A phenylalanine, the only aromatic residue of the site, follows two arginines in a loop of the target, an actinomycete THUMP-like domain-containing protein. The binder is a 125-residue nanobody. All structures and outcomes here are computed, and none is measured.

Target: MAQREARLPWARRFVVTEAMPFNVKRLRAALRDRGVGRLTVKKRGVSIEPDQLRRQLRLKGDASATCVLTRAGSTQVALLVSGP

Starting nanobody: EVQLLESGGGLVQPGGSLRLSCAASGRTSFILALGWFRQAPGKGREFVATIGLSSGNKYYGDSVKGRFTISRDNSKNTAYLQMNSLRAEDTAVYYCAAVVLRESYELDFGVTYYWGQGTQVTVSS

Numbering runs sequentially along each chain, without an antibody scheme. Each mutant is made from the best design so far, the parent, and compared with it.

## Mutant 1

Leu53Ile/Val99Leu alters CDR2 and CDR3 of the starting nanobody, which has no reliable docking position. The pair is expected to enhance affinity greatly and becomes the parent. Leu99 rests against target Val77, while Ile53 makes no lasting contact. The longer side chain at 99 may help seat the binder, but neither mutation is tested alone.

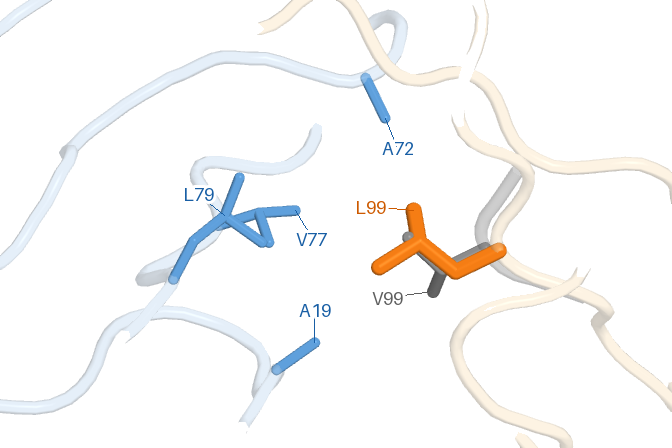
Val99Leu near target Ala19, Ala72, Val77 and Leu79, with the old side chain gray, the new orange and the target blue. Here and below, any dashes link polar atoms that lie close in one sampled model; the text follows the consensus of the predictions, so the two can differ.

## Mutant 2

Gly52Asn adds a side chain at a CDR2 position with no stable contact. It is predicted to improve binding and is carried forward. Asn52 lies against target Glu18 and hydrogen-bonds to the Ala19 backbone, and binder Leu32 now meets Ala19. A small amide probably suits this strand's available backbone groups.

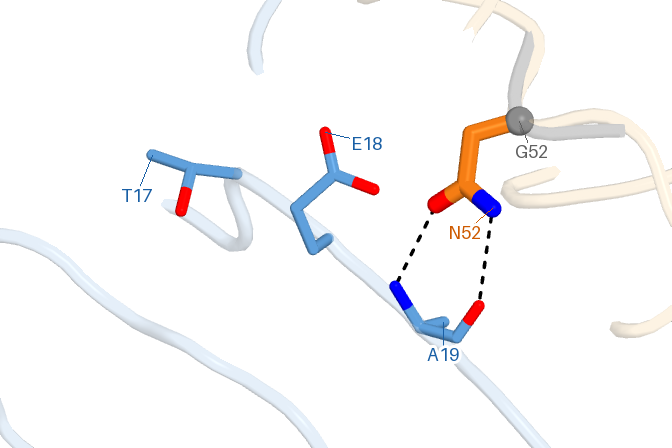
Gly52Asn beside target Thr17, Glu18 and Ala19.

## Mutant 3

Ser104Gly/Leu107Asp changes two CDR3 residues: the serine grazes target Ala6 and Phe14, and the leucine contacts Phe14, Lys42 and Thr66. The predicted effect is neutral, so the parent stays. Gly104 loses contact and Asp107 only brushes Phe14, suggesting that the leucine's packing is dispensable.

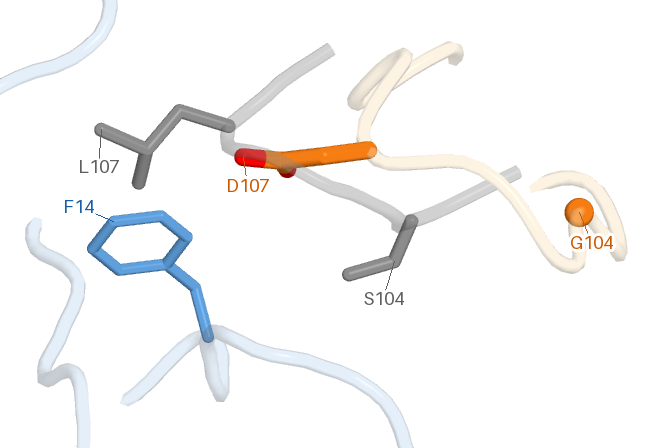
Leu107Asp and Ser104Gly with target Phe14, the old binder overlaid on the new pose.

## Mutant 4

Phe109Ile removes a CDR3 ring that lies among target Phe14, Val16, Val68, Leu79 and Val81, while the residue's backbone hydrogen-bonds to Arg44 and Thr70. The mutation is predicted to be harmless but is not adopted. Ile109 touches the same residues only lightly, so filling this hydrophobic patch seems less important than it looks.

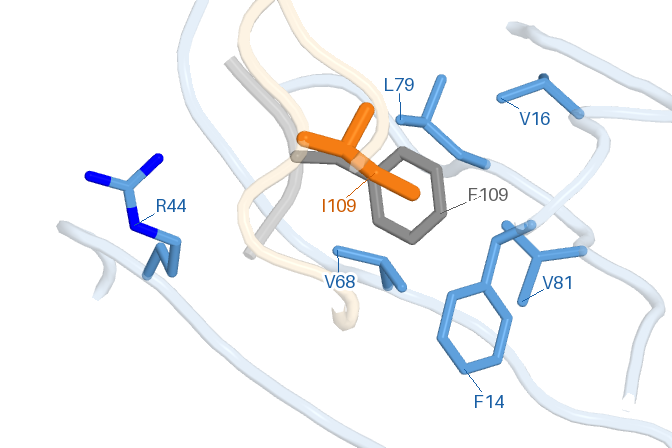
Phe109Ile among target Phe14, Val16, Arg44, Val68, Leu79 and Val81.

## Mutant 5

Tyr105Trp/Phe109Val enlarges the CDR3 ring on target Leu8 and shrinks the residue in the hydrophobic patch. Expected affinity hardly moves, and the parent remains. Trp105 reaches Ala6 and Ala11, Val109 keeps only Phe14, and binder Val111 leaves Ala72. Gains and losses may cancel.

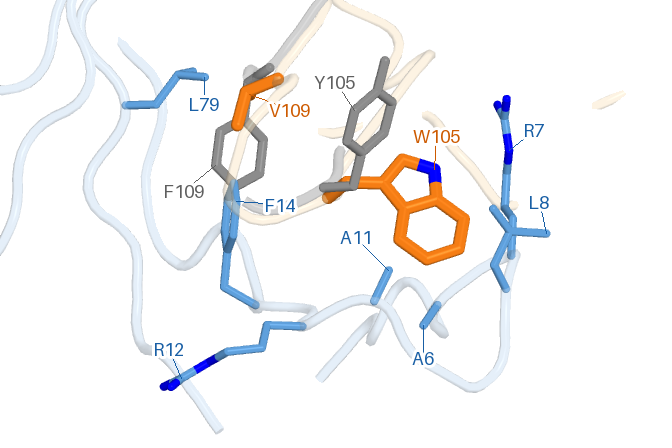
Phe109Val and Tyr105Trp near target Ala6, Leu8, Ala11 and Phe14.

## Mutant 6

Phe30Leu/Ser104Gly replaces a CDR1 ring resting on target Arg4, along with the lightly engaged serine. The calculation has no preference, and the parent is kept. Neither new residue holds a contact, though the backbone of binder Tyr60 gains a hydrogen bond to Arg26. The ring appears nonessential.

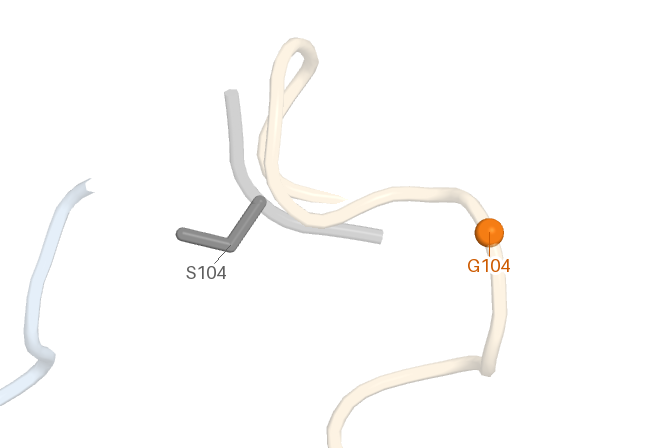
Ser104Gly, the old binder overlaid on the new pose, with no target residue close enough to draw.

## Mutant 7

Ala33Ser adds a hydroxyl at a CDR1 position without steady contact. It is predicted to be harmless and is left behind. Ser33 stays unengaged, while binder Leu99 loses target Val77 and Phe109 loses Phe14 and Val81, apparently at little cost.

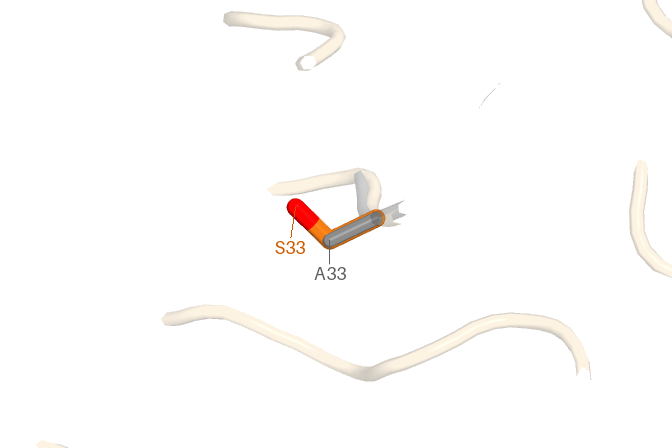
Ala33Ser, with no target residue in drawing range.

## Mutant 8

Asn57Ala/Ser104Ile/Tyr105Val/Val111Trp spans CDR2 and CDR3. Asn57 lies against target Glu18 and hydrogen-bonds to it, Ser104 grazes Ala6 and Phe14, Tyr105 contacts Leu8, and Val111 contacts Ala72. The set is predicted to impair binding severely and is dropped. No dependable pose remains. Losing the Glu18 bond or crowding Ala72 with tryptophan could be responsible, but the effects cannot be separated.

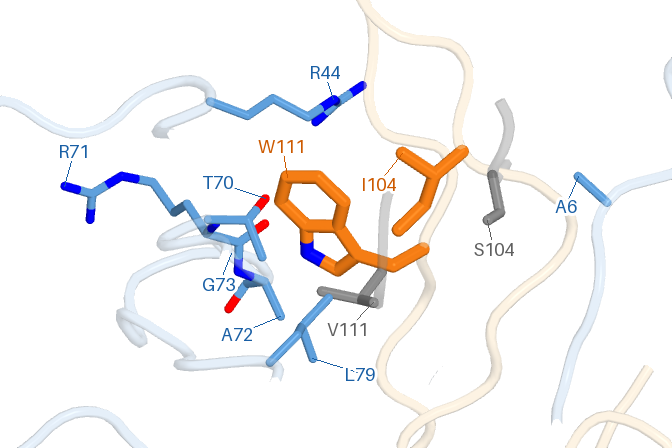
Val111Trp and Ser104Ile overlaid on the parent's pose, near target Ala6, Arg44, Ala72 and Leu79.

## Mutant 9

Ser104Gly, now alone, removes the side chain that skims target Ala6 and Phe14. Predicted binding is essentially unchanged, and the parent stands. Gly104 has no steady contact, so the serine's light touch probably contributes little.

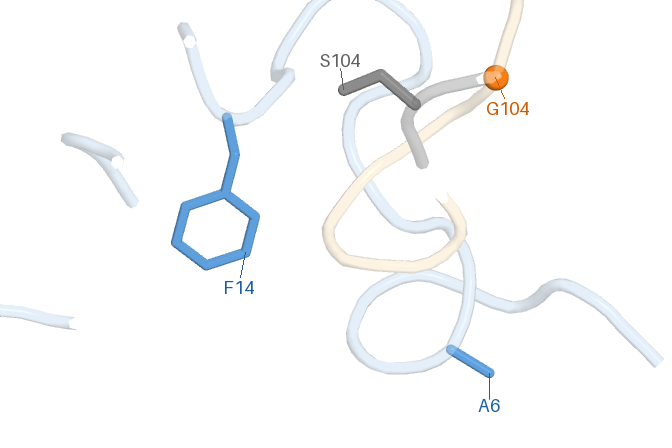
Ser104Gly near target Ala6 and Phe14.

## Mutant 10

Phe109Glu/Tyr113Phe puts an acid in place of the ring in the hydrophobic patch and removes the hydroxyl from a CDR3 tyrosine lying on target Ala72 and Thr75. The pair is strongly disfavored by the calculation and discarded. The pose shifts, Glu109 finds no partner, and Phe113 retains only Ala72. Binder Leu32, Leu99 and Val111 lose their packing on Ala19, Val77 and Ala72, respectively. The cost of burying a charge is a plausible cause, though the missing hydroxyl may also matter.

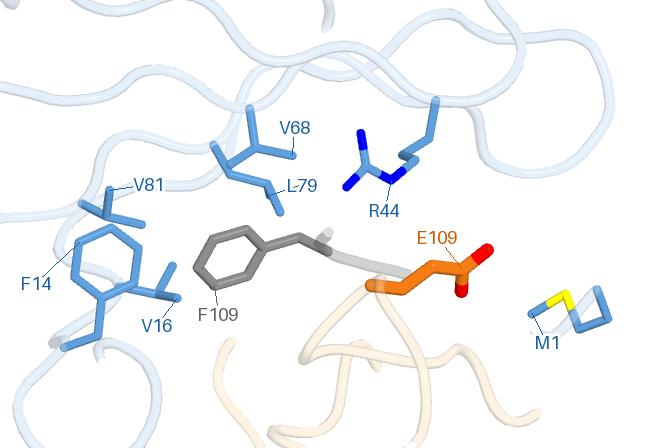
Phe109Glu with target Phe14, Val16, Arg44, Val68, Leu79 and Val81.

## Mutant 11

Tyr113Gly deletes the side chain covering target Ala72 and Thr75. It is expected to reduce affinity and is not kept. Gly113 scarcely reaches Ala72, which suggests that the tyrosine's cover over these small residues is useful.

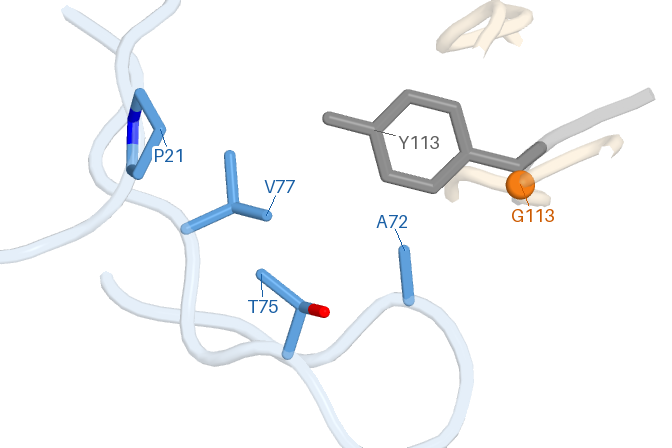
Tyr113Gly near target Pro21, Ala72, Thr75 and Val77.

## Mutant 12

Ser29Tyr/Leu32Ile/Leu107Phe/Gly110Tyr alters CDR1 and CDR3. Ser29 is unengaged, Leu32 contacts target Val16 and Ala19, Leu107 contacts Phe14, Lys42 and Thr66, and Gly110 grazes Arg44. The predicted effect is negligible, leaving the parent in place. Tyr29 meets Ala2 and hydrogen-bonds with Gln3 and Arg4, Ile32 contacts Arg4 and Val16, Phe107 moves to Arg7, and Tyr110 only skims Arg44. Binder Phe109 gains Leu8 but loses Val16 and Val68, and Leu99 leaves Val77. New contacts near the target's N-terminus may merely offset those lost on its strands.

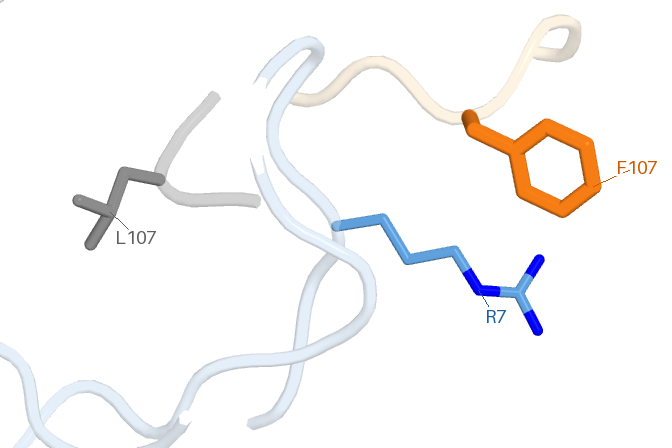
Leu107Phe beside target Arg7, the old binder overlaid on the new pose.

## Mutant 13

Ser29Thr/Phe109Ser changes the unengaged CDR1 serine and the ring in the hydrophobic patch. The pair is neither favored nor disfavored by the calculation, and the parent continues. Thr29 stays free, Ser109 keeps only a backbone hydrogen bond to target Thr70, and binder Val111 leaves Ala72. Even a small, uncharged polar residue seems tolerable at 109.

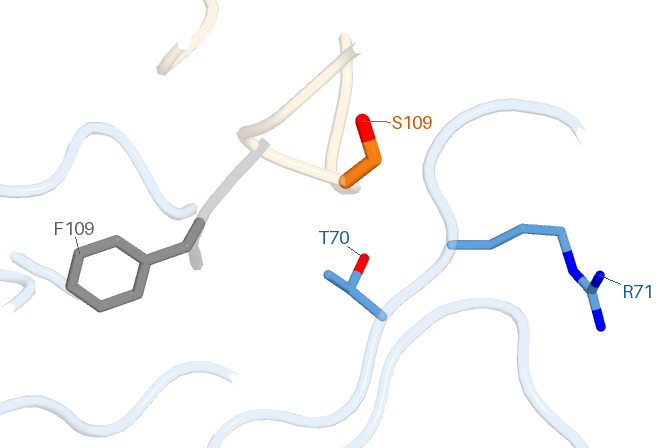
Phe109Ser near target Thr70 and Arg71, the old binder overlaid on the new pose.

## Mutant 14

Leu32Phe/Tyr59Gln/Leu99Gln/Leu107Val involves all three CDRs. Tyr59 hydrogen-bonds to target Glu18 and lies against Met20 and Arg26. The leucines contact Val16 and Ala19 (32), Val77 (99), and Phe14, Lys42 and Thr66 (107). The combination is predicted to be very harmful and is set aside. The binder no longer docks reliably. Losing the tyrosine or placing an amide beside Val77 could explain this, but neither is isolated.

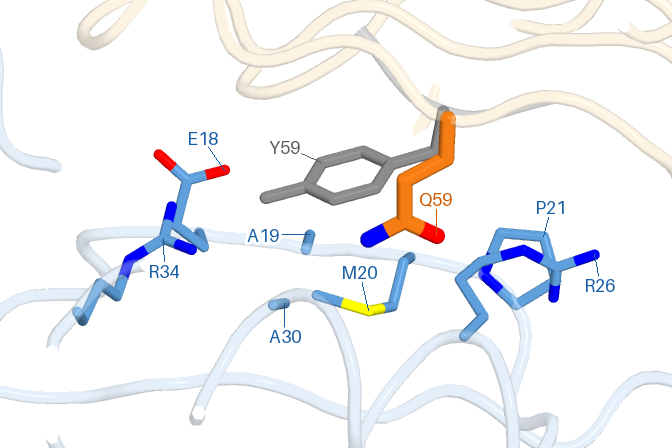
Tyr59Gln overlaid on the parent's pose, near target Glu18, Met20 and Arg26.

## Mutant 15

Glu103Ser/Ser104Gly/Phe109Ile/Gly110Lys reworks CDR3. Glu103 has no stable contact, Ser104 grazes target Ala6 and Phe14, Phe109 occupies the hydrophobic patch, and Gly110 skims Arg44. The predicted effect is positive, making this the new parent. Gly104 forms a backbone-to-backbone hydrogen bond with Phe14, and Ile109 rests on Phe14 and Leu79. Binder Tyr105 gains Arg13 and Glu106 gains Phe14, while Leu99 loses Val77. Ser103 and Lys110 hold no contact. Since Ser104Gly and Phe109Ile are each neutral alone, the gain probably needs the other mutations or the combination, perhaps through a reshaped loop.

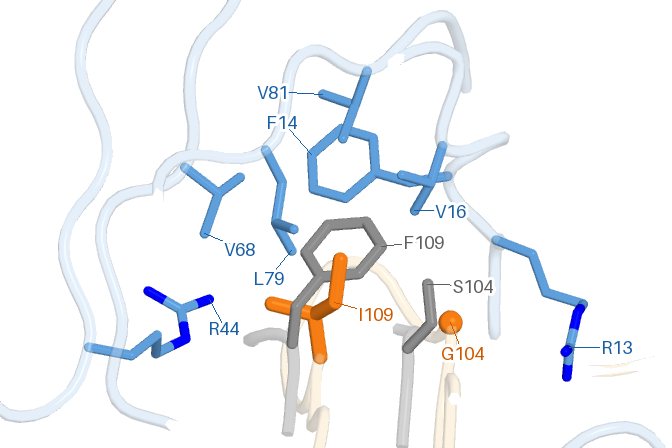
Phe109Ile and Ser104Gly near target Arg13, Phe14, Val16 and Leu79.

## Mutant 16

Leu99Ile/Tyr113His replaces a leucine that now only brushes target Ala19 and Ala72, and the tyrosine on Ala72 and Thr75. The pair is expected to reduce affinity sharply and is not adopted. Yet Ile99 contacts Ala19, His113 keeps both partners, and binder Phe30 and Tyr59 gain packing on Arg4 and Glu18, respectively. These contacts do not explain the loss.

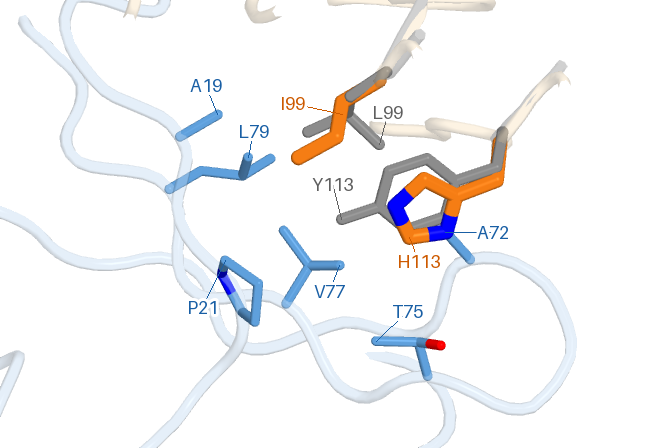
Tyr113His and Leu99Ile near target Ala19, Ala72, Thr75 and Val77.

## What the predictions favor

The best design is mutant 15, which carries Gly52Asn/Leu53Ile/Val99Leu/Glu103Ser/Ser104Gly/Phe109Ile/Gly110Lys. Its interface is modelled with confidence, and it is predicted to bind far better than the start.

Final nanobody: EVQLLESGGGLVQPGGSLRLSCAASGRTSFILALGWFRQAPGKGREFVATINISSGNKYYGDSVKGRFTISRDNSKNTAYLQMNSLRAEDTAVYYCAALVLRSGYELDIKVTYYWGQGTQVTVSS

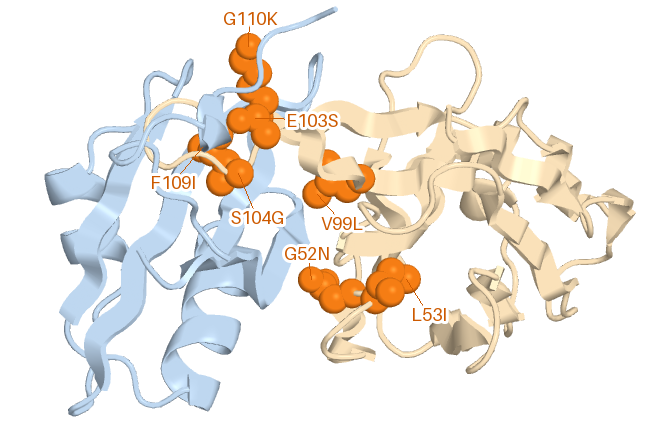
The final complex, target pale blue and binder pale orange, with side chains that differ from the start as orange spheres.

The predictions favor neutral hydrogen-bonding side chains around target Glu18, supplied by binder Asn52, Ser55, Asn57 and Tyr59, with Asn52 also bonding to the Ala19 backbone. Beside these, the aromatic Tyr59 and framework Phe47 cover Met20, Pro21 and Arg26.

The target's hydrophobic strand surface takes aliphatic residues: Leu32 and Leu101 on Val16, and Ile109 and Val111 on Leu79. Ala72 and Thr75 favor Tyr113, with framework Phe37 also on Thr75. Along the Phe14 loop, binder Gly104 and Glu106 pair backbone to backbone with Phe14 and Arg12, while Tyr105 lies on Glu5, Ala11 and Arg13.

Binder positions 107 and 109 tolerate considerable variety, and extra contacts at the target's N-terminus bring no predicted net gain. The calculation argues against stripping the side chain from 113. On weaker evidence from combined mutations, it also warns against other replacements of Tyr113, an acid at 109, tryptophan at 111, and giving up Asn57, Tyr59 or Leu99.